The target is a methylated-DNA-[protein]-cysteine S-methyltransferase DNA binding domain-containing protein from Corynebacterium.

Target sequence (residues cited without a prefix): MSESPLVKRVLAVVAVIPPGNVTSYGEVAKVAGCGARNVGTVLKRHGAGTAWWRVVRADGTSHDPVRAADYWDREAIAHAGGRVKMHEHGIDTRELQELME

Starting antibody Fv (heavy chain H: and light chain L:, each numbered sequentially): VH: EVQLLESGGGLVQPGGSLRLSCAASGFTFSSYYMSWVRQAPGKGLEWVSSITNNGGTTYYADSVKGRFTISRDNSKNTLYLQMNSLRAEDTAVYYCARDGYSGRYYTGVIAVWGQGTTVTVSS VL: QAVLTQPASLSASPGASASLTCTLRSGISIDYNFVYWYQQKPGSPPQYLLRYFSDSYKQQGSGVPSRFSGSKDASANAGILLISGLQSEDEADYYCMILSVTGEVFGGGTKLTVL

In silico complex, binder last:
Amino acid sequence: MSESPLVKRVLAVVAVIPPGNVTSYGEVAKVAGCGARNVGTVLKRHGAGTAWWRVVRADGTSHDPVRAADYWDREAIAHAGGRVKMHEHGIDTRELQELME
Amino acid sequence: EVQLLESGGGLVQPGGSLRLSCAASGFTFSSYYMSWVRQAPGKGLEWVSSITNNGGTTYYADSVKGRFTISRDNSKNTLYLQMNSLRAEDTAVYYCARDGYSGRYYTGVIAVWGQGTTVTVSS
Amino acid sequence: QAVLTQPASLSASPGASASLTCTLRSGISIDYNFVYWYQQKPGSPPQYLLRYFSDSYKQQGSGVPSRFSGSKDASANAGILLISGLQSEDEADYYCMILSVTGEVFGGGTKLTVL
């Protein structure tokens, strides 16, 4: 497919996030070598086909909390009030790098 | 040497119960997610269940949810699978598997497998 | 309706190449998934071979020869395991797998015969 190298990097990082875990737009951006806005744009464009519910804001909130909560429940990702428990389920840049390697 | 050794398989009637055990050695057991994967005679692999390194979260395939319980005792380096309400379709070799490279996440990379223990559910 | 579909068998000659396909069900795109590959020889547990997302994002299992490689055919919605320079020891069952919402989902397996 004629996707840009940036799009491919972001999609690969999102694809490696394990079921039951989440990370932030900022953490994905660090691994992919781009800005958090770039990650958001890629996920918006490719949305339904990706594991978008595993990418949240730094505070654990989602852009679509109603749909995200259904996926979070299926993956046993603890959440309350539209917010993932990041201490339990969050993975950081170093952990993402290890998963990519 | 890293080893996983399953036990507890056997012949059981439909509706019966069995408890499988998997003894782990040669690595820090409490640092890894663990899984059960089964294989029916002449058939392919089917993931059954996984458990986090500290035992805090468990995952189940739809085919076994409500009937099987995965657990672990990190002080004994042992993984368990309690199988209740057994059905003929549960007949398989059950493999104990170490999931991931290390740490607290489920990666899909299963580099260490046990030899398997056979469960036969027959009336 | 299976999530992952693999042909039941494939035969190839020593020294040739074999391409093993793993087709994802409609509604699940190969473009957004790593495809994991496992080898199983008779009487033995499976062994992890590799995973593939793209040429830039792939991982070879420890000790797995470089003649095993992954690729994708996006038009067929399929992952591909390529085995070049086939050896008799490559005769085995091969499983693909993806990570799904409910855990690891394996394909039905392909029996590769080297003759």

Every structure and effect described here comes from computational prediction, not measurement.

## Variant 1

The affinity of the variant combining H:p.Arg104Ser, L:p.Phe34Tyr and L:p.Ser100Asp is estimated to be far lower than that of its parent, the starting design. Serine is too short and uncharged to replace H:Arg104 (CDR-H3), which forms a salt bridge with target Glu95 and a hydrogen bond to the Gly90 backbone. L:Phe34 (CDR-L1) rests on Ala15 and Val16, while L:Ser100 (CDR-L3) grazes Pro19 and Arg54. Any of the mutations could contribute.

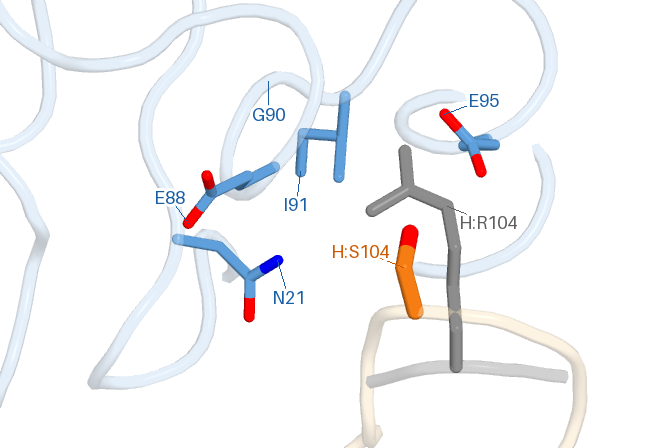
H:p.Arg104Ser near Gly90 and Glu95, with the old side chain gray, the new one orange and target residues blue. Here and below, any dashes link polar atoms that lie close in one sampled model; a bond that most other predictions lack is treated as absent in the text.

## Variant 2

For L:p.Tyr32Phe, the predicted result is a large loss of binding. This CDR-L1 tyrosine lies against Leu11, His46, Gly49 and Thr50 and hydrogen-bonds to His46. Phenylalanine lacks only the hydroxyl, yet the variant has no reliable binding mode, suggesting that the hydrogen bond matters.

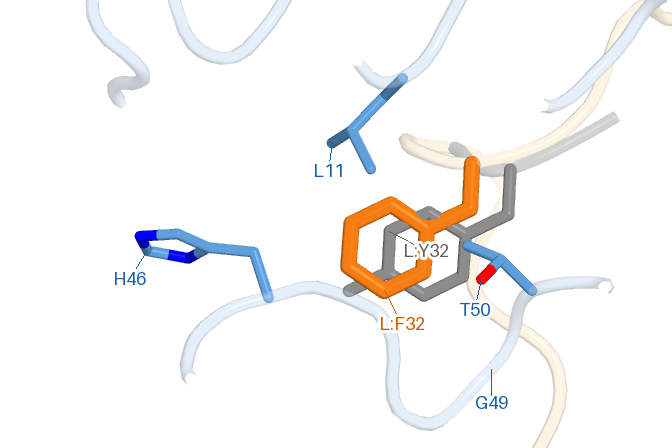
L:p.Tyr32Phe beside target Leu11, His46, Gly49 and Thr50.

## Variant 3

With L:p.Phe53Ile, the modelled association seems to deteriorate sharply. In CDR-L2, L:Phe53 covers Leu11, Ala12 and Ala15 on a target helix. Isoleucine is also hydrophobic, but its smaller, branched shape probably cannot cover these short alanines as a flat ring does.

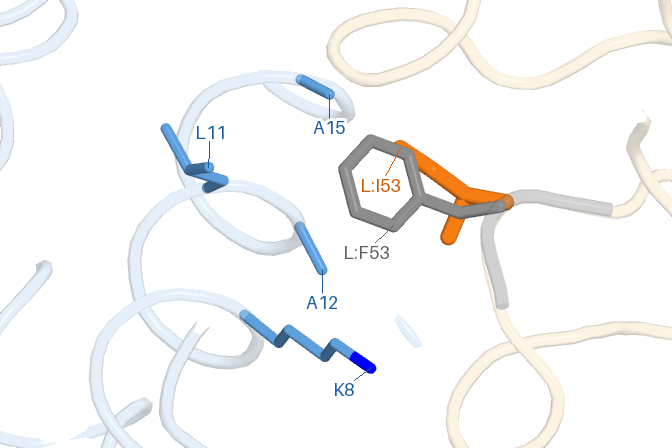
L:p.Phe53Ile overlaid on the parent's pose, near target Leu11, Ala12 and Ala15.

## Variant 4

Following H:p.Tyr106His and L:p.Phe53Arg, the complex shows severely impaired predicted binding. Histidine offers a smaller, more polar ring where H:Tyr106 (CDR-H3) meets Pro19, and arginine brings charge to the nonpolar helix face. Either could be harmful.

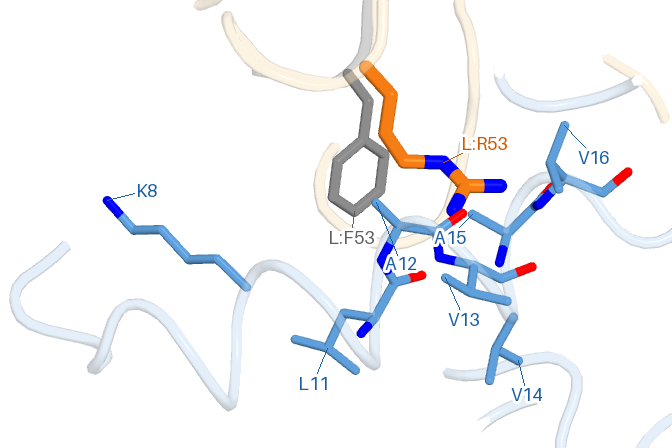
L:p.Phe53Arg in the parent's pose, facing target Leu11, Ala12 and Ala15.

## Variant 5

The H:p.Arg104Tyr variant's affinity is estimated to be far below the parent's. Tyrosine is large and can donate a hydrogen bond, but it cannot form the salt bridge with Glu95. Bulk alone appears insufficient here.

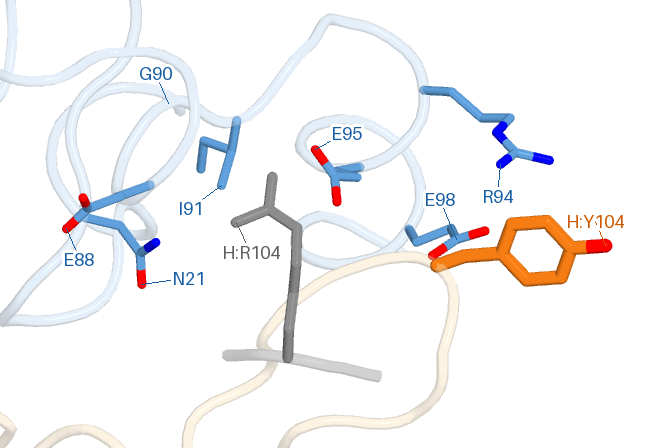
H:p.Arg104Tyr superimposed on the parent complex, near target Gly90 and Glu95.

## Variant 6

When binding is computed for H:p.Arg104Ser with L:p.Phe53Lys, the result is a large loss. The pair removes both the charge facing Glu95 and the ring covering Leu11, Ala12 and Ala15. Burying lysine there is probably costly, although its effect is not isolated.

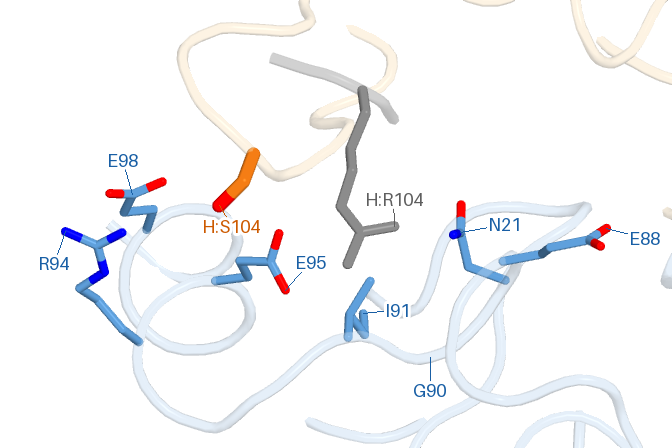
H:p.Arg104Ser in the parent's pose, with target Glu88, Gly90 and Glu95.

## Variant 7

With H:p.Tyr59Ala, H:p.Tyr105Gln and L:p.Tyr32Leu, predicted association deteriorates greatly. In the parent, H:Tyr59 (CDR-H2) leans on Glu75, while H:Tyr105 (CDR-H3) contacts Pro18, Glu95 and Leu99 and hydrogen-bonds to Glu98. Both rings disappear, along with the tyrosine bonded to His46, so the cause may be shared.

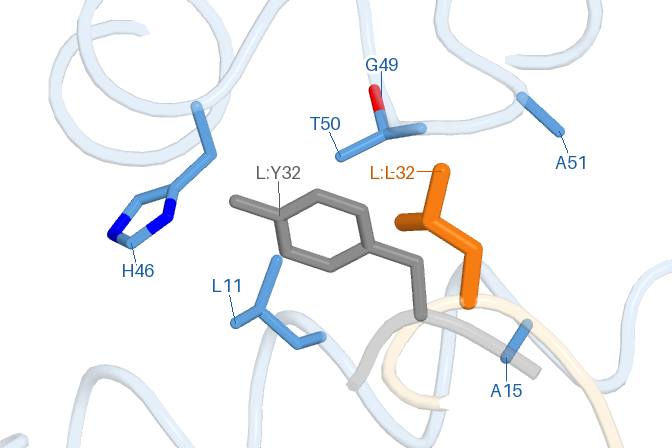
L:p.Tyr32Leu overlaid on the parent complex, beside target Leu11, His46 and Thr50.

## Variant 8

Following H:p.Arg104Ser alone, the complex shows greatly impaired computed binding. This mutation therefore needs no help from its earlier companions to cause a loss, probably because it removes the links to Glu95 and Gly90. That does not show the companions to be harmless.

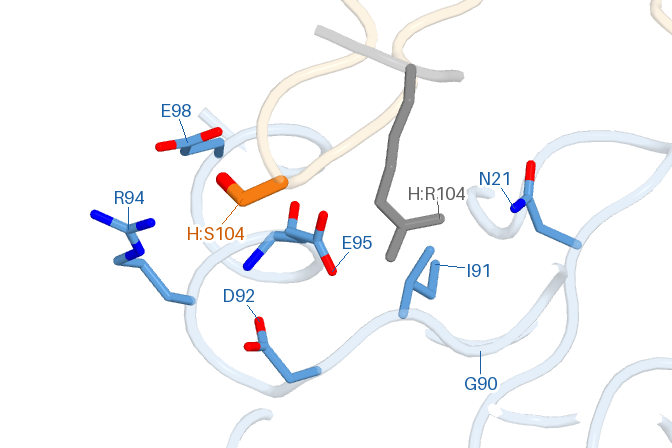
H:p.Arg104Ser placed in the parent's pose, near target Gly90, Ile91 and Glu95.

## Variant 9

The affinity of the variant carrying H:p.Tyr106Ile and L:p.Thr102Ser is estimated to be higher than the parent's. Where H:Tyr106 sits against Pro19, isoleucine only brushes Pro18 and Pro19, so that ring appears dispensable. Neither L:Thr102 nor L:Ser102, in CDR-L3, touches the target consistently. The contacts do not explain the gain. This variant becomes the parent.

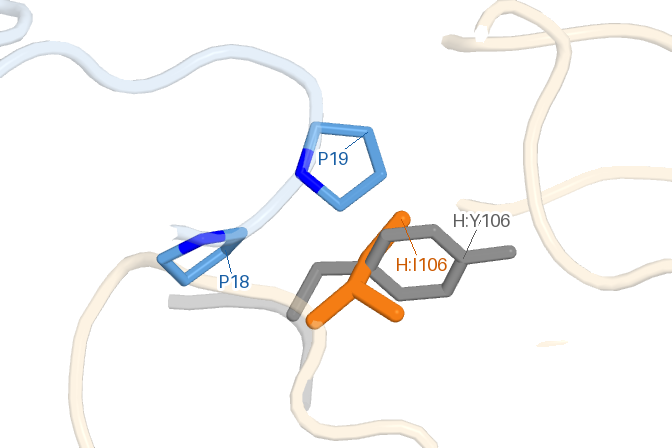
H:p.Tyr106Ile next to target Pro18 and Pro19.

## Variant 10

For H:p.Tyr101Phe, H:p.Tyr105Phe and L:p.Val101Ser together, the predicted result is a gain in binding. In CDR-H3, H:Phe101 keeps the tyrosine's contact with Glu98, and H:Phe105 retains Pro18 and Leu99, though not Ile91 and Glu95 in this model.

In CDR-L3, valine's packing against Trp53, Tyr71 and Arg74 gives way to a serine that touches and hydrogen-bonds to Glu75. A small hydroxyl side chain suits an acidic partner and may help, but the mutations' effects cannot be separated. All three pass into the new parent.

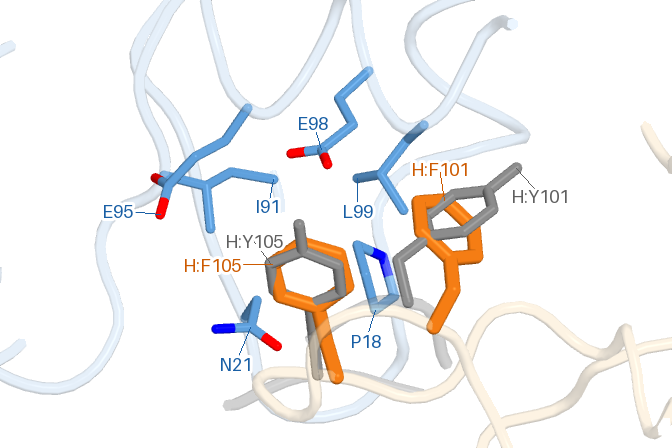
H:p.Tyr105Phe and H:p.Tyr101Phe with target Pro18, Glu95, Glu98 and Leu99.

## Variant 11

With H:p.Thr57Glu, H:p.Arg104Ser and L:p.Ser100Arg, modelled association seems to deteriorate severely. New charges arrive where H:Thr57 (CDR-H2) skims Ala76 and L:Ser100 skims Pro19 and Arg54. Repulsion from Arg54 is possible, but losing the Glu95 salt bridge may be explanation enough.

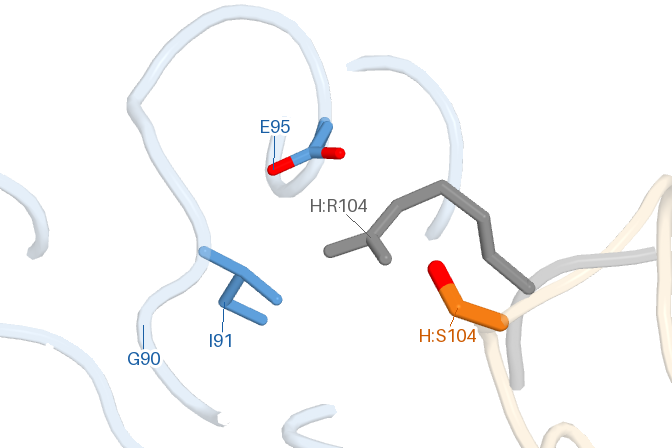
H:p.Arg104Ser superimposed on the parent's pose, with target Gly90, Ile91 and Glu95.

## Variant 12

Following H:p.Gly100Gln, the complex shows improved predicted binding. Neither residue at this CDR-H3 position makes lasting target contact, but H:Arg104 gains a hydrogen bond to the Glu88 backbone. Replacing flexible glycine may steady the loop that presents the arginine. The mutation is carried forward.

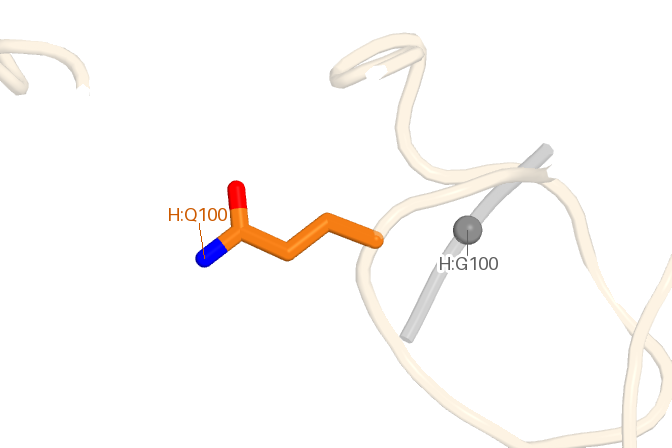
H:p.Gly100Gln, with the earlier binder overlaid on the new pose and no target residue close enough to draw.

## Variant 13

The affinity of the H:p.Phe105Val, H:p.Ile106Leu and L:p.Tyr32Thr variant is estimated to be much lower than the parent's. H:Phe105 spans Pro18, Ile91, Glu95 and Leu99 in this parent, probably too broad a surface for valine. Threonine keeps a hydroxyl but likely cannot reach His46. Leucine is a milder change beside Pro18 and Pro19, though its contribution is unknown.

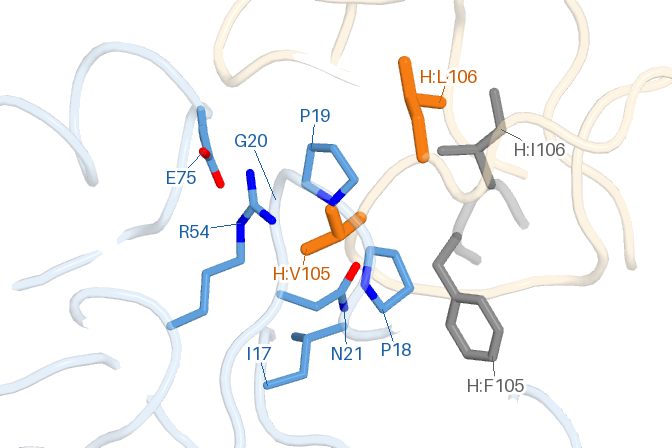
H:p.Phe105Val and H:p.Ile106Leu in the parent's pose, near target Pro18 and Pro19.

## Variant 14

Computed binding for H:p.Arg104Ser with L:p.Ser102Leu shows a large loss. L:Ser102 has no stable target contact, whereas the arginine now engages Glu95 and the backbones of Glu88 and Gly90. Given variant 8, its removal is the likelier cause.

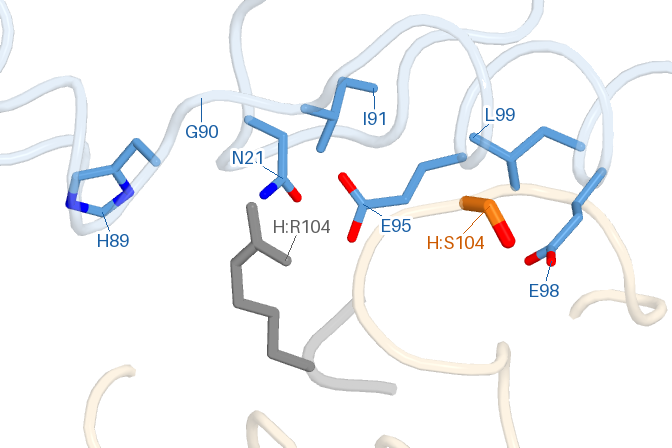
H:p.Arg104Ser overlaid on the parent complex, near target His89, Gly90 and Glu95.

## Variant 15

With L:p.Ser100Phe and L:p.Ser102Thr, predicted association deteriorates sharply. Phenylalanine merely grazes Pro19 and Arg54, as serine does, and threonine gains no steady contact. Between them, however, L:Ser101 loses its packing and hydrogen bond with Glu75, and H:Arg104 also loses its bond to Glu88. The larger side chains may shift CDR-L3.

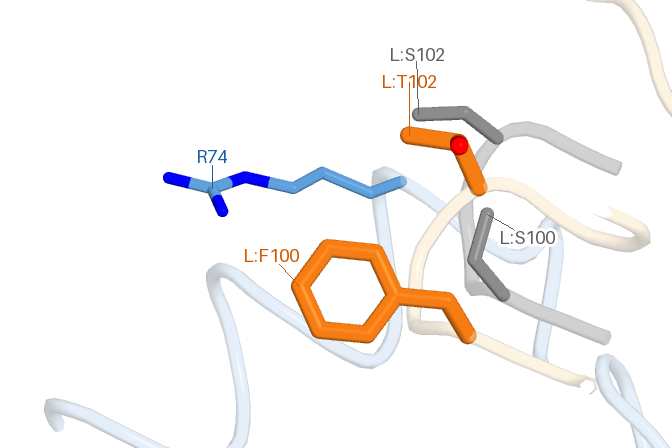
L:p.Ser100Phe and L:p.Ser102Thr with target Arg74.

## Variant 16

Following L:p.Phe53Tyr and L:p.Ser102Glu, the complex shows severely impaired predicted binding. Tyrosine adds a hydroxyl to the ring covering nonpolar Leu11, Ala12 and Ala15, while glutamate might disturb CDR-L3 or repel Glu75. The variant cannot be placed reliably on the target, so both explanations remain tentative.

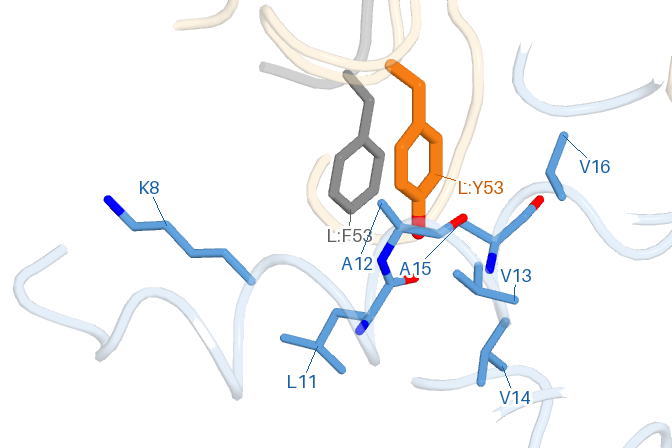
L:p.Phe53Tyr in the parent's pose, against target Leu11, Ala12 and Ala15.

## What the target favors

Variant 12 is the best design, with predicted binding far better than at the start and a confidently modelled interface. It carries H:p.Gly100Gln, H:p.Tyr101Phe, H:p.Tyr105Phe, H:p.Tyr106Ile, L:p.Val101Ser and L:p.Thr102Ser.

Final sequence: VH: EVQLLESGGGLVQPGGSLRLSCAASGFTFSSYYMSWVRQAPGKGLEWVSSITNNGGTTYYADSVKGRFTISRDNSKNTLYLQMNSLRAEDTAVYYCARDQFSGRFITGVIAVWGQGTTVTVSS VL: QAVLTQPASLSASPGASASLTCTLRSGISIDYNFVYWYQQKPGSPPQYLLRYFSDSYKQQGSGVPSRFSGSKDASANAGILLISGLQSEDEADYYCMILSSSGEVFGGGTKLTVL

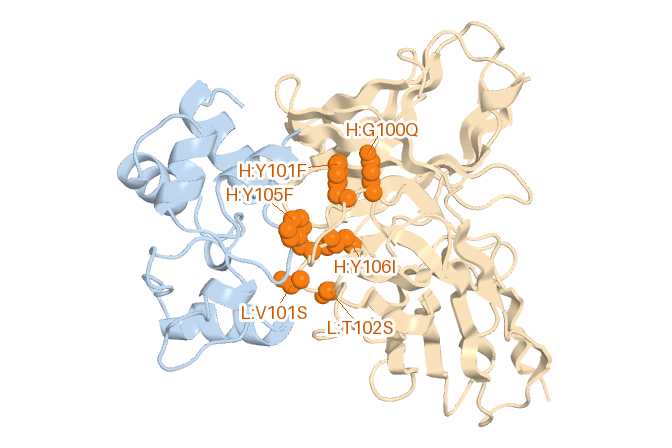
The final complex, with the target pale blue, the binder pale orange and side chains that differ from the start as orange spheres.

The predictions favor three anchors, each supported by single mutations: a long, positive H:Arg104 for Glu95 and nearby backbone, a hydroxyl-bearing ring at L:Tyr32 for His46, and a nonpolar ring at L:Phe53 for Leu11, Ala12 and Ala15.

Less directly, combined mutations favor an aromatic such as H:Phe105 over Pro18 and Leu99, and small CDR-L3 residues that let L:Ser101 reach Glu75. Away from the contact surface, H:Gln100 is preferred to glycine. H:Tyr59, L:Phe34 and L:Tyr57 supply further packing, though none is tested alone.

The changes to avoid, by these predictions, are replacing the anchors, bringing charge onto the nonpolar helix face, and enlarging the serines that flank L:Ser101.